Scientist: A protein surface offers greasy patches to cover and polar groups that give up water only for a well-placed partner. How can a nanobody's loops satisfy both on a MarR family winged helix-turn-helix transcriptional regulator from Lactobacillaceae?

The target sequence is MYFQISKYLGAIYRKSKIEINQQIQDLGVRATQGDLILFINDNPGLTQKQISKMMVLDASLVGRDIQKLIDNAYVIRHSTVQGYRTNSIFLTDKGVKLAHTLQAIIESWWYNCLSQDKSVDEPALAVQLANLYHNVIDLKP

The starting nanobody is EVQLVESGGGLVQTGDSLRLSCAASGSIFALYSLAWFRQAPGKQRELVARVNTFGITEYADFAKVRFTISRDTAKQTVYLQMSSLRPEDTAVYYCAVGISYDRYWGQGTQVTVSS

In silico complex, binder last:
Amino acid sequence: MYFQISKYLGAIYRKSKIEINQQIQDLGVRATQGDLILFINDNPGLTQKQISKMMVLDASLVGRDIQKLIDNAYVIRHSTVQGYRTNSIFLTDKGVKLAHTLQAIIESWWYNCLSQDKSVDEPALAVQLANLYHNVIDLKP
Amino acid sequence: EVQLVESGGGLVQTGDSLRLSCAASGSIFALYSLAWFRQAPGKQRELVARVNTFGITEYADFAKVRFTISRDTAKQTVYLQMSSLRPEDTAVYYCAVGISYDRYWGQGTQVTVSS
């Protein structure tokens, strides 16, 4: 059973990225950069190290993609701001608008995927995945 | 189907404290960042505070010192603790899903701060 979880989770993820990339190619970002934009929108004020840890992504990859998003004016890095940590990462207004567009595309993809099988309890599936994610992530207080 | 229910508003005096509560459905509470917004008469709604599912917070500048947002996982509730209230804090306070173009709002709870 456990191998089947790995097999299907991996395939579904890869298929989603392929199809989302096709839909967003005219926006000038890749699906993985889109994931960063959406994550920052939900978790503003984190450092690159925190983002890398929470998204389970390679730190060098995160650093390069954040820099590209800064260069394209979607992301801003604050070195020192009252009440913020040094090198805190935020979306610009342009980045927030892009995040809304990307979220609509990803929501539509999952809606079309899941609506074909009414036996899936969609809220329960999402909560189970979130709980599993929190169990496997080692975040220090 | 998003369910957000605010409570805890009322009439208070300058300097008083209030705690607002936002009860969220289990899937909403587990999956989404939640936020408090407020709308004073004749003004646009503005962010007060946001908290993600890890408990990481963001505050508007006016709220950073006097307000605290928190999560209670056992009660599936987000709180806004307001201290040192001023008349300019008078507004309807709304709980909302803190991300998404499909942002959903509760019905709001009135906070009135008298001089």

Colleague: We can compare variants, numbering each chain sequentially rather than by an antibody scheme. Every structure and every verdict on binding here comes from modelling, not measurement.

Scientist: The starting design has no reliable pose, so its contacts are unknown. What does Phe54His + Ser100Gln, in CDR2 and CDR3, do?

Colleague: Predicted affinity falls. The variant has no reliable pose either, so contacts cannot explain why.

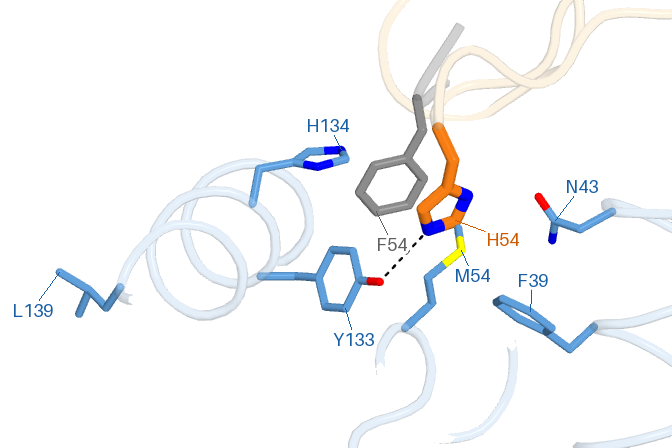
Phe54His near target Met54, Tyr133 and His134, with the old side chain gray, the new one orange and target residues blue. The close-ups each come from a single predicted structure, whose polar contacts are dashed; the text counts only contacts that most of the models share.

Scientist: From the start again, what about Ala30Gly in CDR1 + Ser100Asn?

Colleague: That is expected to hurt, and the placement remains uncertain. Glycine may loosen CDR1, but either substitution could be responsible.

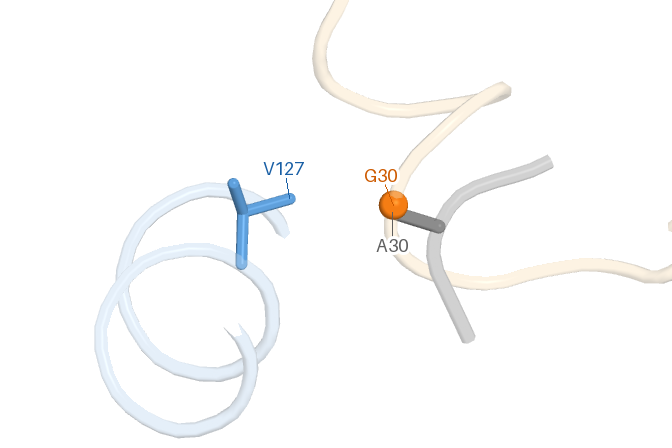
Ala30Gly beside target Val127.

Scientist: And Ser27Val + Leu31Phe, adding hydrophobic bulk to CDR1?

Colleague: The modelled interaction gets weaker. No dependable pose emerges to suggest a reason, and the starting design remains the current lead.

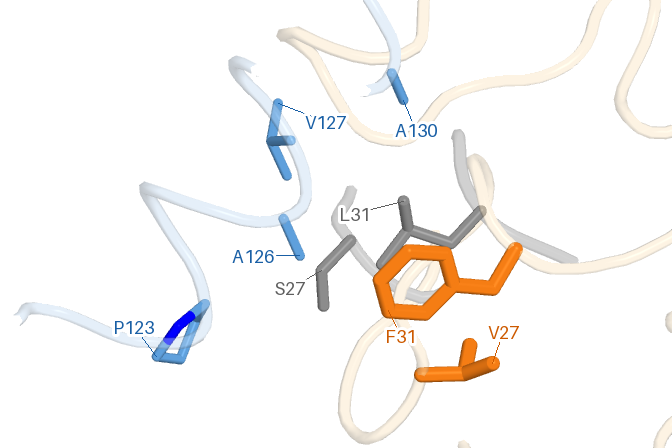
Ser27Val + Leu31Phe near target Pro123, Ala126, Val127 and Ala130.

Scientist: Suppose we take Ser27Trp + Ile99Val, enlarging a CDR1 side chain and trimming one in CDR3?

Colleague: Predicted affinity rises, and this becomes the current lead. It has a credible pose, with Trp27 against target Pro123 and Val99 against target Asp42. Aromatic rings pack well on proline, which may contribute, though the two substitutions cannot be separated.

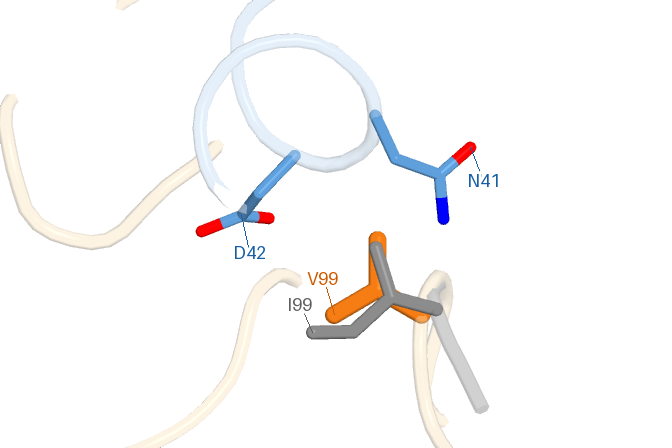
Ile99Val beside target Asn41 and Asp42.

Scientist: In that lead's CDR2, Arg50 hydrogen-bonds to the backbone of target Asn41, and Asn52 to target Asn43. What happens with Arg50Glu + Asn52Gln?

Colleague: The modelled interaction gets much weaker, and the pose becomes uncertain. Glutamate would bring negative charge near target Asp42, while glutamine may overshoot the bond that asparagine makes.

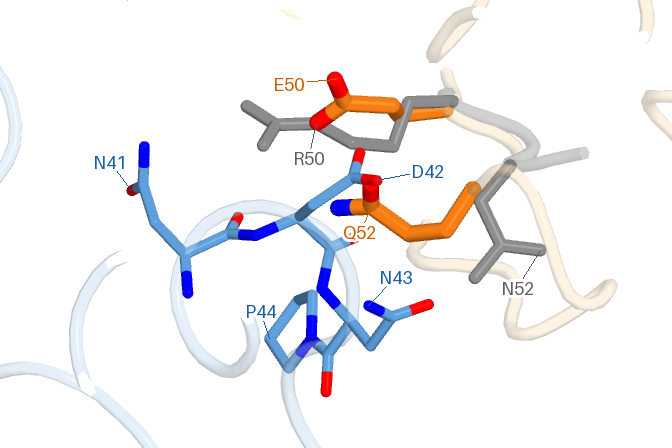
Arg50Glu + Asn52Gln, overlaid on the earlier design's pose, near target Asn41, Asp42, Asn43 and Pro44.

Scientist: Ser33 in CDR1 hydrogen-bonds to target Asp42. Tyr101 in CDR3 rests on target Gln103 and Ala104, with a backbone hydrogen bond to that glutamine. How does Ser33Thr + Tyr101Pro fare?

Colleague: Predicted affinity holds about level, so the current lead stays. Thr33 bonds to the backbone of target Asp42, and Pro101 makes no lasting contact. Keeping the hydroxyl seems sufficient at binder position 33, and the tyrosine's contacts look dispensable here.

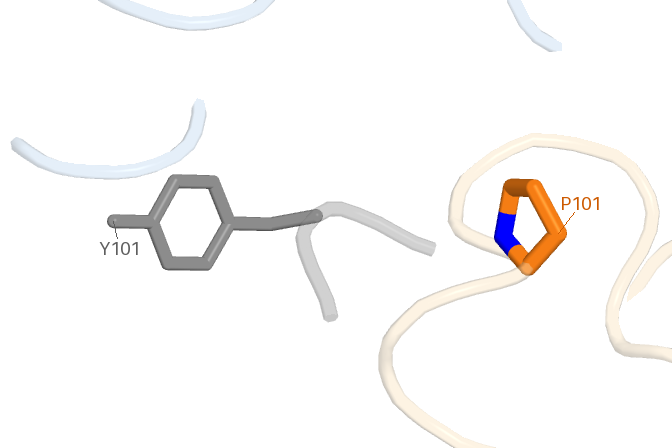
Tyr101Pro, with the old binder overlaid on the new pose and no target residue close enough to draw.

Scientist: Leu31 lies against target Ala126 and Val127, and Phe54 against target Met54, Tyr133 and His134. What about Leu31Phe + Phe54Thr?

Colleague: That is expected to hurt badly, and no convincing pose remains. Threonine probably covers too little of the patch beneath Phe54, and a ring may be too bulky at binder position 31.

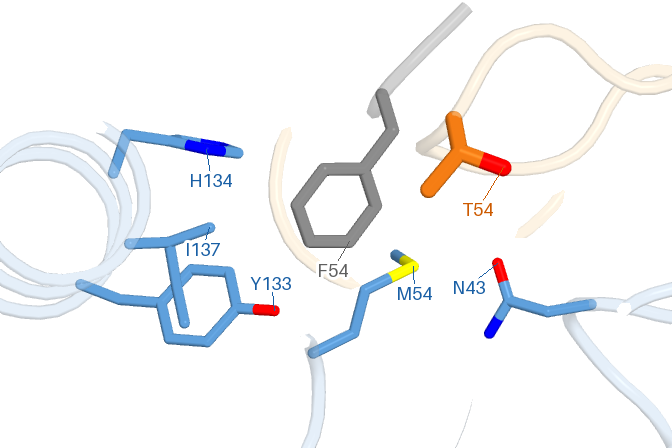
Phe54Thr near target Met54, Tyr133, His134 and Ile137.

Scientist: Then Phe54Lys + Tyr101His, replacing the rings against target Tyr133 and Gln103, respectively?

Colleague: Predicted affinity falls steeply, leaving the placement unclear. Since proline is tolerated at binder position 101, I suspect the lysine, which would put a charge on a largely nonpolar patch. Histidine, threonine and lysine are all more polar than Phe54, though none appears alone.

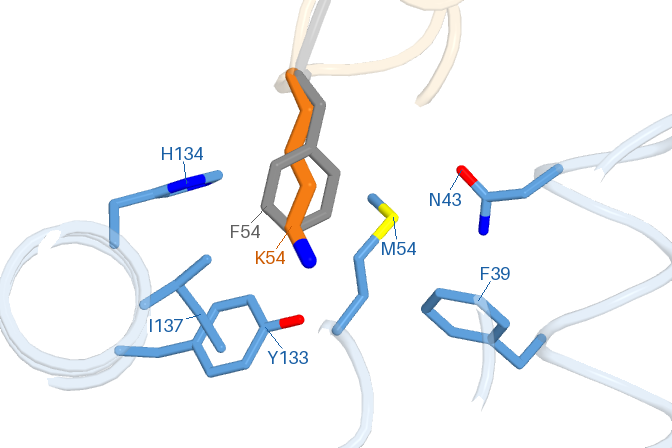
Phe54Lys, overlaid on the earlier design's pose, near target Met54, Tyr133, His134 and Ile137.

Scientist: Ile56 in CDR2 touches target Leu46 and Met54. What if we pair it with Asn52, the partner of target Asn43, in Asn52Arg + Ile56Tyr?

Colleague: The modelled interaction gets far weaker, with no trustworthy pose. Arginine may be too long to reproduce asparagine's hydrogen bond, which makes the tyrosine hard to judge.

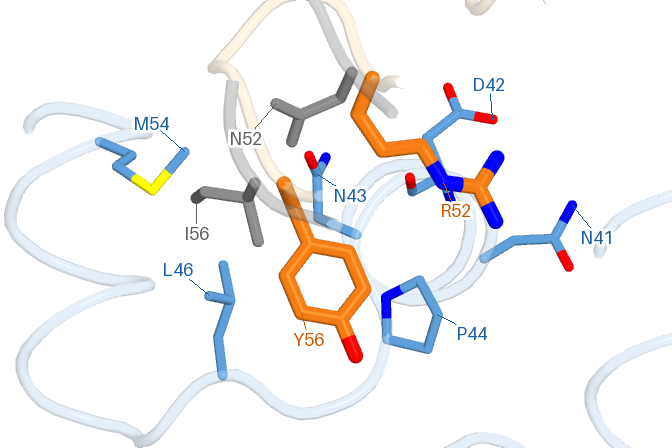
Asn52Arg + Ile56Tyr near target Asn43, Leu46 and Met54.

Scientist: Trp27 sits on target Pro123, and Glu58 in CDR2 on target Pro44. What does Trp27Leu + Glu58Asp give?

Colleague: Predicted affinity falls, and the pose is again in doubt. Both side chains shrink, so lost packing is a plausible cause.

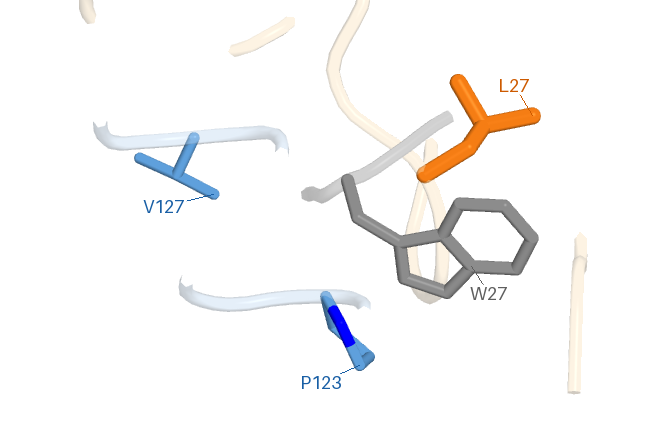
Trp27Leu near target Pro123 and Val127.

Scientist: How about Arg50Ser + Ile56Phe? The arginine bonds to the backbone of target Asn41, and the isoleucine contacts target Leu46 and Met54.

Colleague: The modelled interaction gets stronger, making this the current lead. The pose shifts, and Ser50 only grazes target Pro44. Phe56 keeps the isoleucine's partners and adds target Gln50, Leu139, Lys140 and Pro141. That broader coverage probably helps, although removing the arginine may also make room.

Elsewhere, Ser33 gains a bond to the backbone of target Asp42, Glu58 meets target Phe90, and Val99 moves from target Asp42 to Pro44.

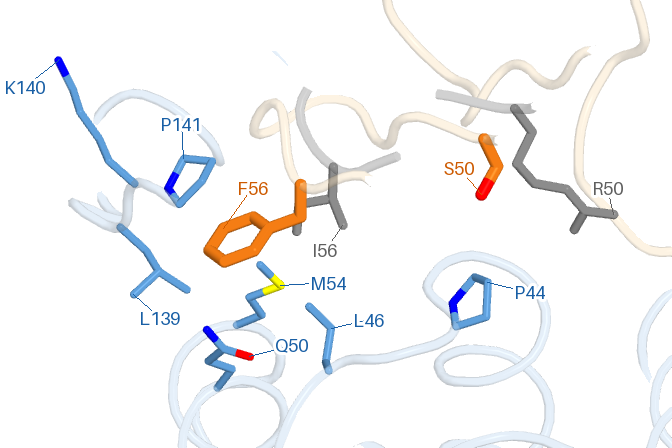
Arg50Ser + Ile56Phe among target Pro44, Leu46, Gln50, Met54, Leu139, Lys140 and Pro141.

Scientist: Ser33 has that backbone bond to target Asp42, while Asp102 in CDR3 has no persistent contact. What about Ser33Pro + Asp102Arg?

Colleague: Predicted affinity drops sharply, and the pose is unresolved. Proline lacks the hydroxyl that serine and threonine share, a likely cost, though the charge reversal could matter too.

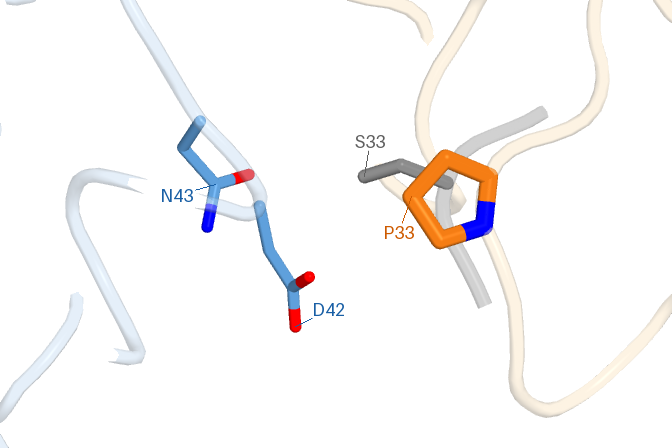
Ser33Pro beside target Asp42 and Asn43.

Scientist: Asn52 still bonds to target Asn43, and Arg103 in CDR3 just brushes target Gln103. What comes of Asn52Gly + Arg103Asp?

Colleague: A much weaker modelled interaction, without a settled pose. Glycine removes the amide altogether, so avoiding bulk at binder position 52 is probably not enough. The aspartate's share is unknown.

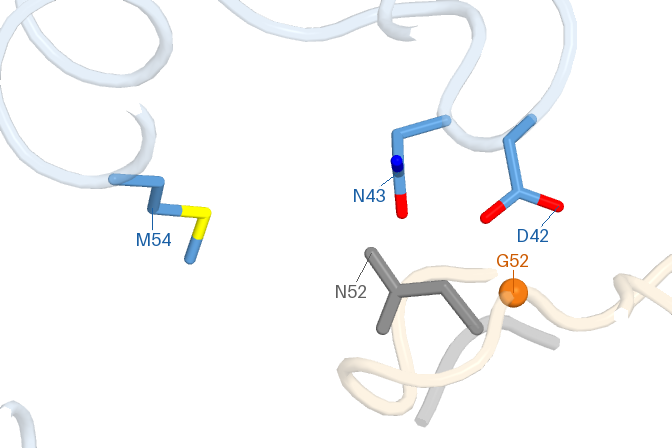
Asn52Gly near target Asp42, Asn43 and Met54.

Scientist: Thr53 in CDR2 hydrogen-bonds to target His134. Ser100 bonds to target Asn41, touches target Val96, and bonds through its backbone to target His100. And Thr53Ser + Ser100Gly?

Colleague: Those small trims are expected to hurt greatly, and the placement becomes unreliable. Threonine's methyl may help aim its hydroxyl, while glycine loses a side-chain hydrogen bond and could loosen CDR3.

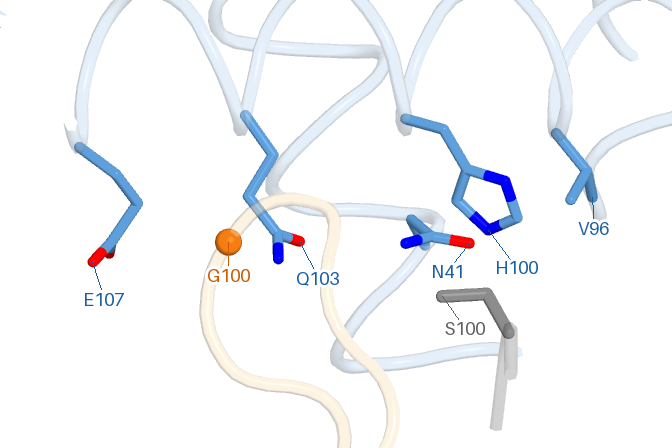
Ser100Gly, overlaid on the earlier design's pose, near target Asn41, Val96, His100 and Gln103.

Scientist: Gly55 in CDR2 makes only glancing contact with target Pro141. What about Asn52Phe + Gly55Trp, putting rings there and opposite target Asn43?

Colleague: Predicted affinity falls a long way, with no credible pose. Phenylalanine cannot replace the amide's hydrogen bond, and tryptophan may strain a turn suited to glycine.

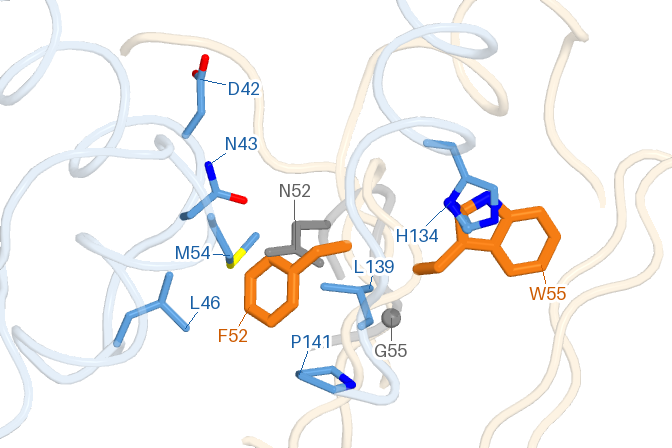
Asn52Phe + Gly55Trp near target Asn43, Met54, His134 and Pro141.

Scientist: Consider Ser33Glu + Phe56Val. The serine bonds to the backbone of target Asp42, and the ring spans target Leu46, Met54 and their neighbours.

Colleague: The modelled interaction gets far weaker, and the pose is uncertain. Glutamate would face another carboxylate, and valine probably leaves much of the patch uncovered.

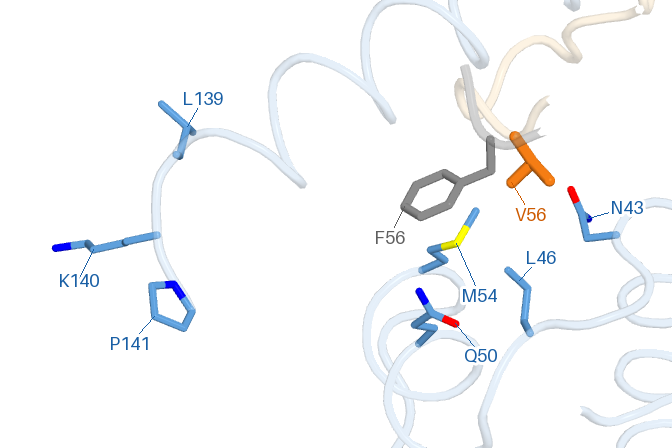
Phe56Val near target Leu46, Gln50, Met54, Leu139, Lys140 and Pro141.

Scientist: And Thr53Gln + Phe56Trp, with larger side chains against target His134 and that same patch?

Colleague: Predicted affinity falls heavily here too, and no firm pose survives. Glutamine may miss the hydrogen bond, or tryptophan may overfill the space that phenylalanine fits.

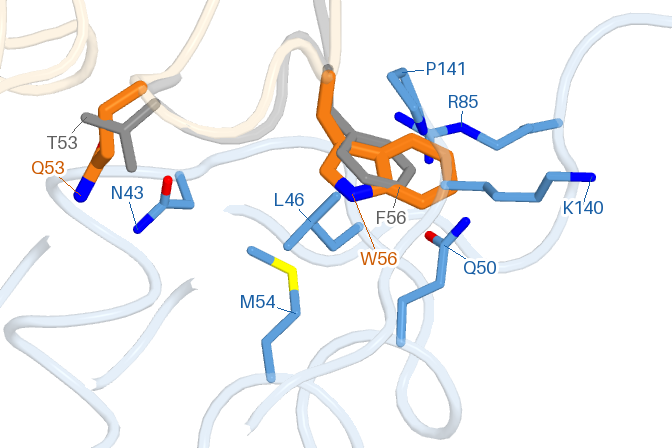
Thr53Gln + Phe56Trp near target Leu46, Gln50, Met54 and Pro141.

Scientist: Glu58 rests against target Phe90, and Gly98 in CDR3 has no steady partner. What does Glu58Ser + Gly98Pro do?

Colleague: Predicted affinity rises greatly, and this becomes the current lead. Ser58 sits against target Pro44, while Pro98 stays without steady contact. Ser33 adds a further bond to target Asp42. Val99 returns from target Pro44 to Asp42 and gains a backbone bond to target Gln103, while Ser100 loses its bonds to target Asn41 and His100.

Proline may stiffen CDR3 in a useful shape, and serine may spare the cost of burying a charge, but neither is isolated.

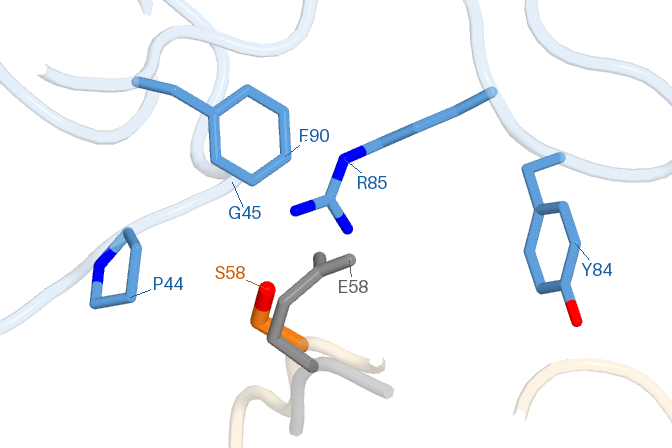
Glu58Ser near target Pro44, Gly45 and Phe90.

Scientist: Which design comes out best overall?

Colleague: That one, with a confidently modelled interface and far higher predicted affinity than the start. It carries Ser27Trp + Arg50Ser + Ile56Phe + Glu58Ser + Gly98Pro + Ile99Val.

Its sequence is EVQLVESGGGLVQTGDSLRLSCAASGWIFALYSLAWFRQAPGKQRELVASVNTFGFTSYADFAKVRFTISRDTAKQTVYLQMSSLRPEDTAVYYCAVPVSYDRYWGQGTQVTVSS

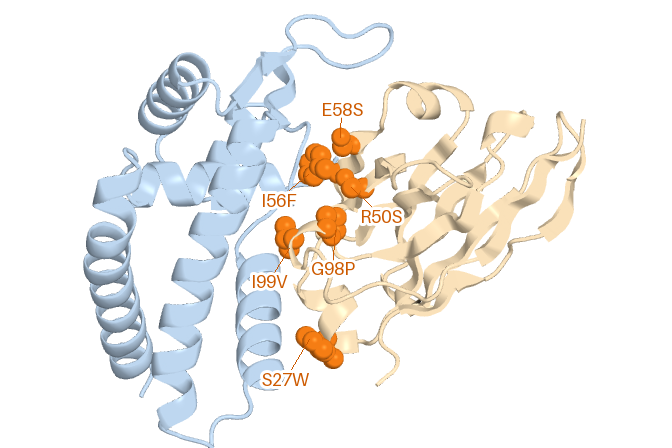
The final complex, with the target pale blue, the binder pale orange and side chains that differ from the start as orange spheres.

Scientist: So what does this target want from a binder?

Colleague: The predictions favor two phenylalanines in CDR2. Phe54 covers target Met54, Tyr133, His134, Ile137 and Leu139, while Phe56 reaches from target Leu46, Gln50 and Met54 to Leu139, Lys140 and Pro141. Around them, short polar side chains supply hydrogen bonds: Ser33 to target Asp42, Asn52 to target Asn43, and Thr53 to target His134.

Compact residues complete the fit, with Ala30 and Leu31 against target Val127, Ser58 against target Pro44, and Val99 against target Asp42. Tyr101 ends up packing on target His100 and bonding to its backbone, though it looks replaceable in an earlier lead. Trp27, Ser50 and Pro98 arrive in favored variants but are not among the final interface's main contacts.

The predictions disfavor polar replacements for binder Phe54, valine or tryptophan for Phe56, any tested replacement for Asn52 or Thr53, and proline or glutamate for Ser33. Because every substitution comes paired with another, each of these preferences remains an inference.